# Fitting a minibinder to a greasy patch ringed with charge

The site on general odorant-binding protein 28a from Drosophila melanogaster posed a mixed chemical problem. Its helices present leucine, alanine, methionine and valine among lysines and acidic residues. A binder has to cover such greasy patches while leaving the charges either wet or suitably paired.

Target sequence: FDEKEALAKLMESAESCMPEVGATDADLQEMVKKQPASTYAGKCLRACVMKNIGILDANGKLDTEAGHEKAKQYTGNDPAKLKIALEIGDTCAAITVPDDHCEAAEAYGTCFRGEAKKHGLL

Starting minibinder, 63 residues: SEKDELAAQIIETVRRIAALGEDDYEFFIEPVKDGSFSTVRQLRRFLGFLQRMLAEEEAKAAQ

Predicted complex (target, then binder):
Amino acid sequence: FDEKEALAKLMESAESCMPEVGATDADLQEMVKKQPASTYAGKCLRACVMKNIGILDANGKLDTEAGHEKAKQYTGNDPAKLKIALEIGDTCAAITVPDDHCEAAEAYGTCFRGEAKKHGLL
Amino acid sequence: SEKDELAAQIIETVRRIAALGEDDYEFFIEPVKDGSFSTVRQLRRFLGFLQRMLAEEEAKAAQ
């Protein structure tokens, strides 16, 4: 995981998303710190950012193909990190999520954090 | 340069945040050190975010 490139991209996406969803700096701080969202606006912020980077489709579903492309882009030349990122993406794409895209984004985020912890990445 | 001054302010702000809590400050300053924030605009945005975070942590500490 190249978190430093991800952070720069996240900050750019968040600037455009925060006014759209009514998210606050506290919601952004939670996302940057990789913490669970404590507010609905925070969940919508994550959905907006995920849609902006292209891994969440218009229906709030994880786009596995786009997720694979982002994993390749952000893991650099580390094939062990890439393999783990692809496994996490495939695992989390298969979960059942709420119809509400904001709740769906948080459900995917919980899955990502849990899978990353299992692999010793968190 | 303006980039150097912004980077120095970012690092100082991260250190002040870390002094108030237990956040991993390398997570916040690593992108600045390796050039992932490549423009003055990106650096200004990140500094502003960190300064707002510091202000919130300072307000909590004062309560």

All structures and binding effects here were computed, so experiments might show something different. Each variant was compared with the reference, meaning the best design up to that point.

## E56Q

E56Q was worth a look, because it left predicted binding about where it was. The mutation removed a negative charge from the binder's third helix. Neither this variant nor the start could be placed reliably on the target, so there were no contacts to interpret.

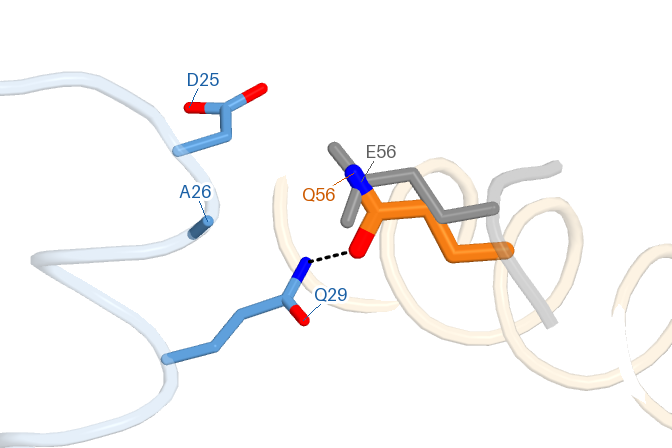
E56Q, with the old side chain in gray, the new one in orange, and target Asp25, Ala26 and Gln29 in blue. These views use one predicted model apiece and draw its polar contacts as dashes; only those that persist from model to model count as bonds in the text.

## D34E and S36Y

With D34E and S36Y, the modelled grip was no tighter or looser than before. Binder Glu34 formed a salt bridge with target Lys4, while binder Tyr36 lay against target Lys4 and Glu5 and hydrogen-bonded to Asp2. These plausible contacts brought no advantage over the poorly placed start, which remained the reference.

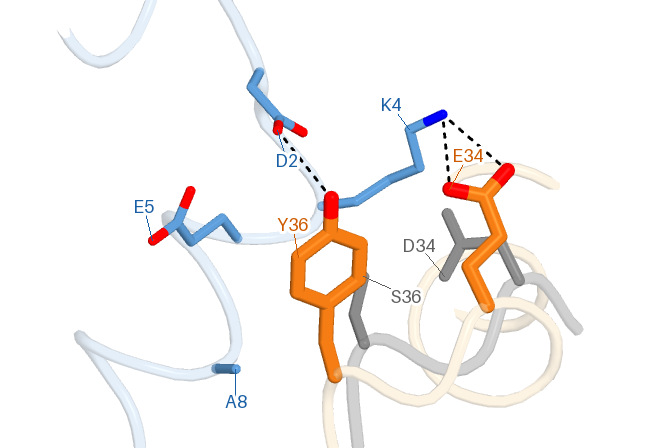
D34E and S36Y with target Asp2, Lys4, Glu5 and Ala8.

## E30Q

Per the model, binding after E30Q moved downward. The binder's second helix lost a negative charge, but with no trustworthy placement before or after, the cause was unclear.

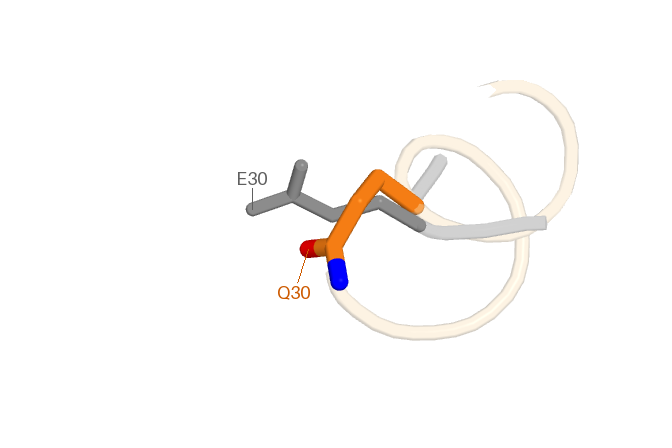
E30Q, with the old binder laid onto the new pose and no target residue near enough to draw.

## R45N and M53I

When R45N and M53I were introduced, predicted binding improved greatly. The binder now took a definite position, with Asn45 in its third helix hydrogen-bonding to target Glu15 and its Ile53 resting against target Gln29. Shorter, less flexible side chains may have helped that helix settle, though neither mutation could be credited alone. This variant became the reference.

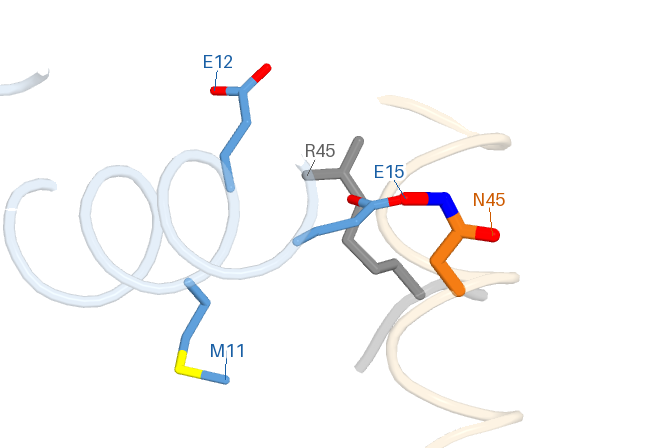
R45N with target Met11, Glu12 and Glu15.

## N45K

N45K was likely a wash for predicted binding. The hydrogen bond from binder Asn45 to target Glu15 gave way to a salt bridge from lysine. Exposed ion pairs compete with water, which may explain why the exchange bought nothing. Asn45 stayed.

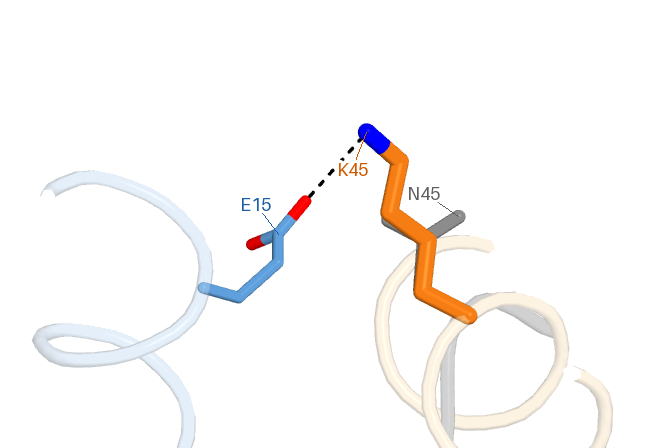
N45K with target Glu15.

## S36Y

S36Y merited a look on its own, because it slightly improved computed binding. Serine and tyrosine in this binder loop both touched target Lys4 and Glu5, but the ring plausibly covered their hydrocarbon stems better. Binder Asp34 also lost an unfavorable approach to target Asp2, along with some packing against Lys4. Tyr36 was carried forward.

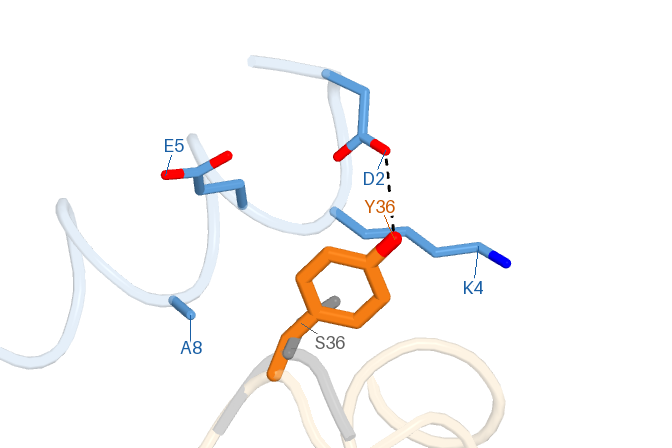
S36Y with target Asp2, Lys4, Glu5 and Ala8.

## E22D and Y36L

The variant carrying E22D and Y36L had a looser predicted grip than the reference. Binder Asp22 kept the salt bridge to target Lys33, while binder Leu36 stayed on target Lys4 but traded Glu5 for Leu7 and Ala8. The binder also lost Asp34's salt bridge to target Lys4 and Phe37's contact with target Ala8. Either the shorter acid or the rearranged loop could have been responsible.

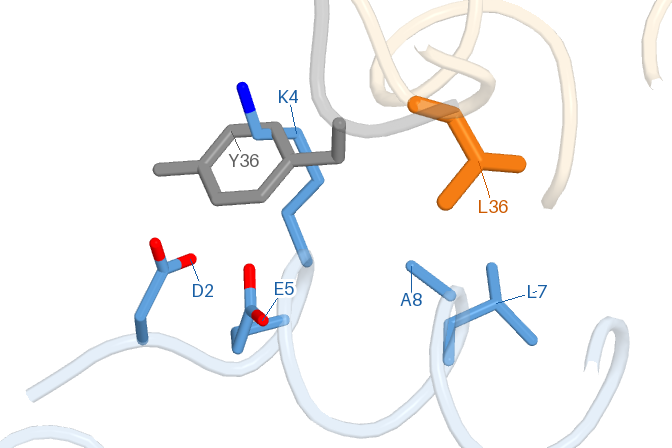
Y36L with target Asp2, Lys4, Glu5, Leu7 and Ala8.

## E56Q in a new background

According to the model, E56Q moved binding neither up nor down. Both glutamate and glutamine at binder position 56 hydrogen-bonded to target Gln29, suggesting that this neutral partner had no need of a charge. The reference kept Glu56.

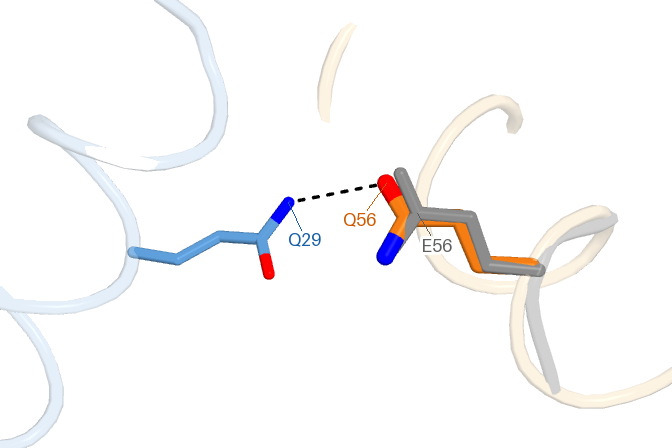
E56Q with target Gln29.

## E22K

Once E22K was introduced, predicted binding weakened sharply. Glu22, in a binder loop, had formed a salt bridge with target Lys33, and after the mutation the binder could no longer be placed with confidence. Reversing the charge probably turned an attraction into a repulsion.

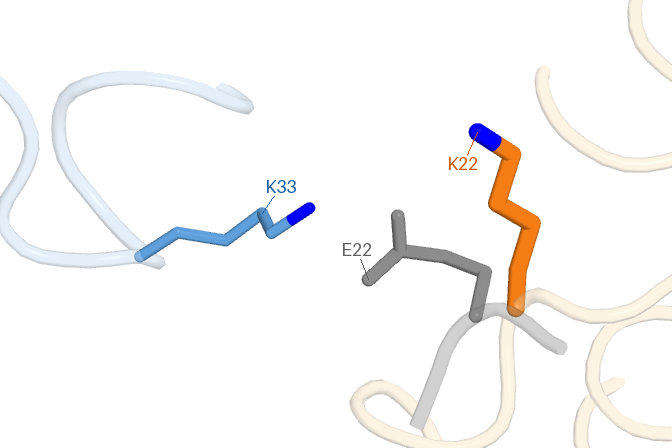
E22K with target Lys33.

## F28L and Y36H

Together, F28L and Y36H were a predicted setback. Phe28, in the binder's second helix, had spanned target Leu7, Met11 and Val32, whereas leucine only grazed Met11. Binder His36 kept tyrosine's contacts with target Lys4 and Glu5 and added a hydrogen bond to Asp2. Lost hydrophobic coverage seemed a reasonable explanation, although the two mutations were not separated.

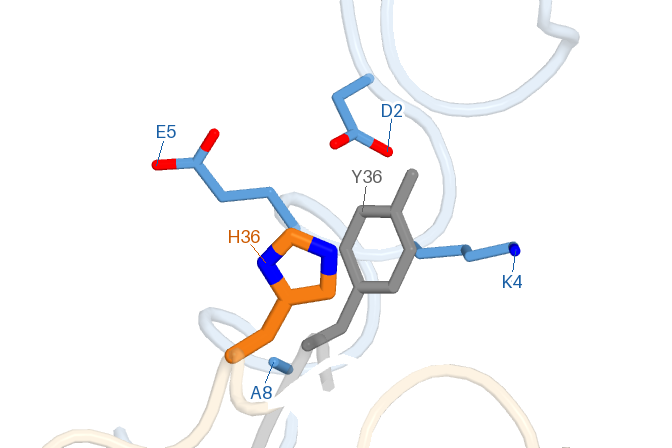
Y36H with target Asp2, Lys4, Glu5 and Ala8.

## Q9R and D24S

Q9R with D24S deserved a look, because the pair slightly strengthened modelled binding. Position 9, in the binder's first helix, made no lasting target contact as either residue. Binder Ser24 leaned on target Lys33, as aspartate had. The contacts did not explain the gain, but both mutations entered the reference.

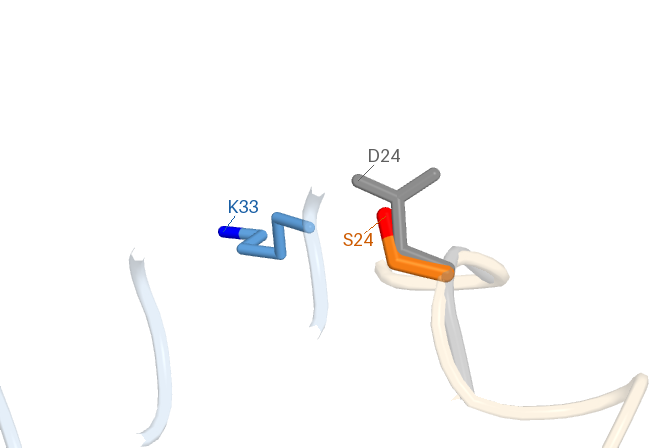
D24S with target Lys33.

## F46L and I53V

With F46L and I53V, the computed grip was about as tight as before. Binder Phe46 had rested on target Met11, while leucine merely brushed Met11 and Glu15. Binder Val53 preserved isoleucine's contact with target Gln29. These third-helix positions apparently tolerated smaller hydrophobic residues, though new contacts elsewhere, such as binder Tyr36 with target Phe1, may have compensated. Neither mutation was kept.

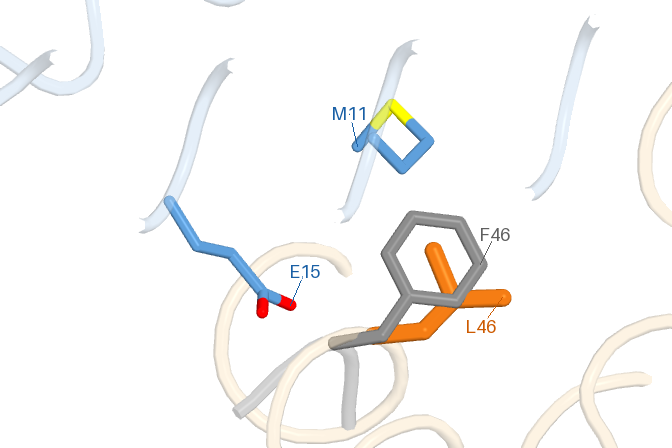
F46L with target Met11 and Glu15.

## N45S and F46L

In the model, binding after N45S and F46L held level. Binder Asn45 only skimmed target Glu15 in this reference, and serine made a hydrogen bond there. Binder Leu46 again had little contact with target Met11, but binder Phe49 now reached that methionine while leaving target Asp25. Small gains and losses may have cancelled, and the reference stood.

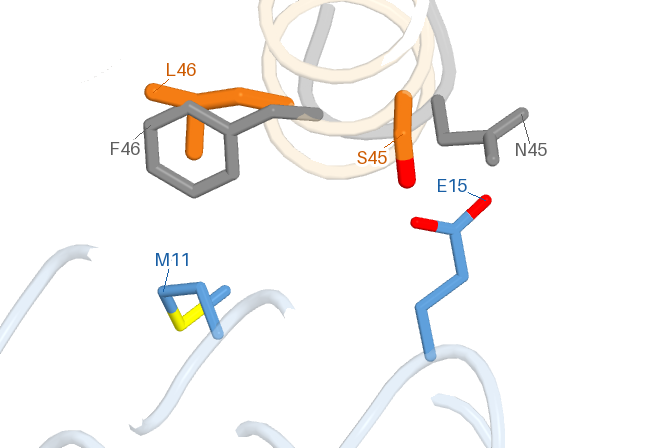
N45S and F46L with target Met11 and Glu15.

## P31L

When P31L went into the second helix, predicted binding slipped slightly. Proline had touched target Lys4, and leucine reached Leu7 and Ala8 as well. However, binder Phe28 lost target Leu7 and Val32, and binder Ser24 lost target Lys33. The larger side chain seemed to win its contacts at its neighbors' expense.

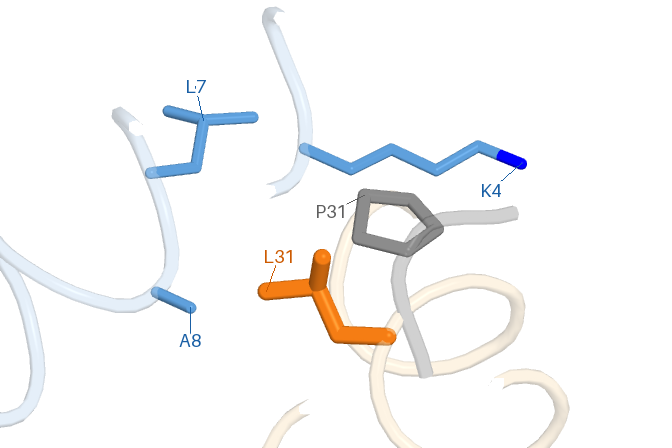
P31L with target Lys4, Leu7 and Ala8.

## S24A

S24A was likely a step backward for modelled binding. Alanine still touched target Lys33, and binder Glu22 even gained packing there, so the contacts offered no clear cause. Serine and the earlier aspartate are both polar, and may have suited this binder loop better.

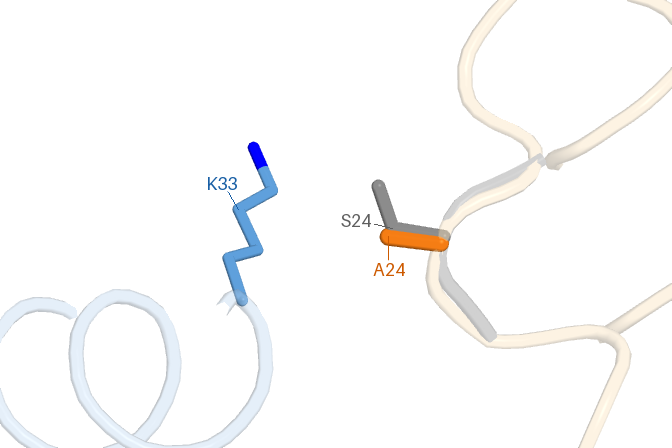
S24A with target Lys33.

## Y36S and F49L

Y36S with F49L was worth examining, because the pair severely impaired predicted binding. Phe49, in the binder's third helix, had covered target Asp25, Leu28 and Gln29, while leucine reached only Leu28. Binder Ser36 still touched target Lys4 and Glu5, but binder Asp34 again sat near the like-charged target Asp2. Since serine and tyrosine had earlier differed only slightly, losing the Phe49 ring probably mattered more, though F49L was never tested alone.

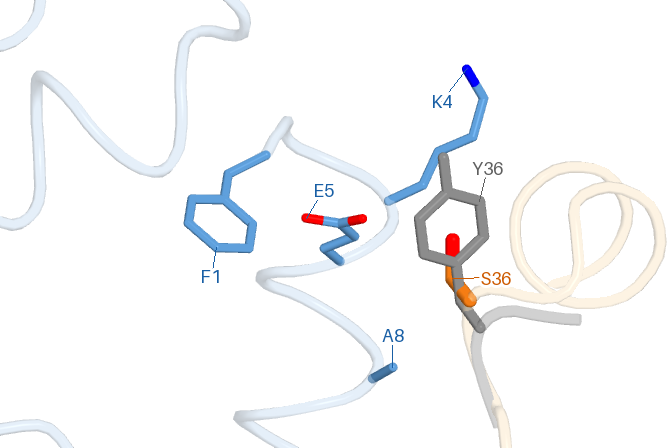
Y36S with target Phe1, Lys4, Glu5 and Ala8.

## What this target wants from a binder

The best design was the variant that added Q9R and D24S to R45N, M53I and S36Y. It was predicted to bind far better than the start, with a confidently modelled interface.

Final sequence: SEKDELAARIIETVRRIAALGEDSYEFFIEPVKDGYFSTVRQLRNFLGFLQRILAEEEAKAAQ

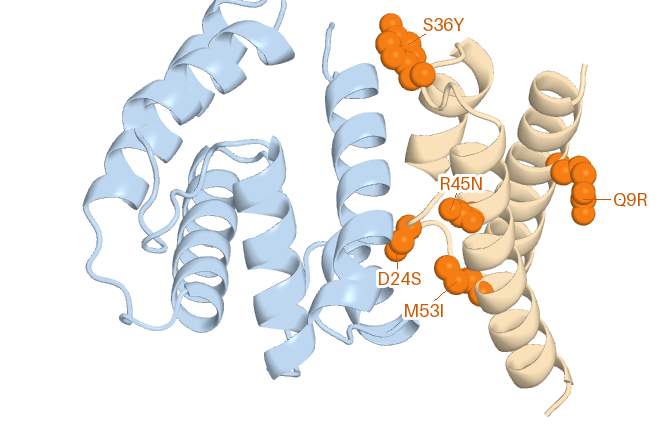
The whole final complex, with the target in pale blue, the binder in pale orange, and side chains that differ from the start as orange spheres.

The predictions favored an aromatic center. Binder Tyr25, Phe27, Phe28, Phe37 and Phe46 together covered target Leu7, Ala8, Met11 and Val32, while binder Phe49 lay across target Asp25, Leu28 and Gln29. Rings looked most valuable at binder positions 28 and 49, on the evidence of paired mutations, and tyrosine held a slight edge over serine at 36.

Around that center, they favored an acid at binder position 22 and a small polar residue at 24, both facing target Lys33. Binder Asp34 and Arg52 paired with target Lys4 and Asp25, respectively, and binder Gln42 hydrogen-bonded to the backbone of target Ala8. The binder had more freedom at 45 and 56, which accepted other polar residues, and at 46 and 53, which accepted smaller hydrophobic ones.

The predictions argued most strongly against a positive charge opposite target Lys33 and against losing the binder's rings at 36 and 49 together. They also disfavored alanine at binder position 24, neutralizing Glu30 in the starting design and, mildly, leucine at 31, where added contacts did not make up for those lost nearby.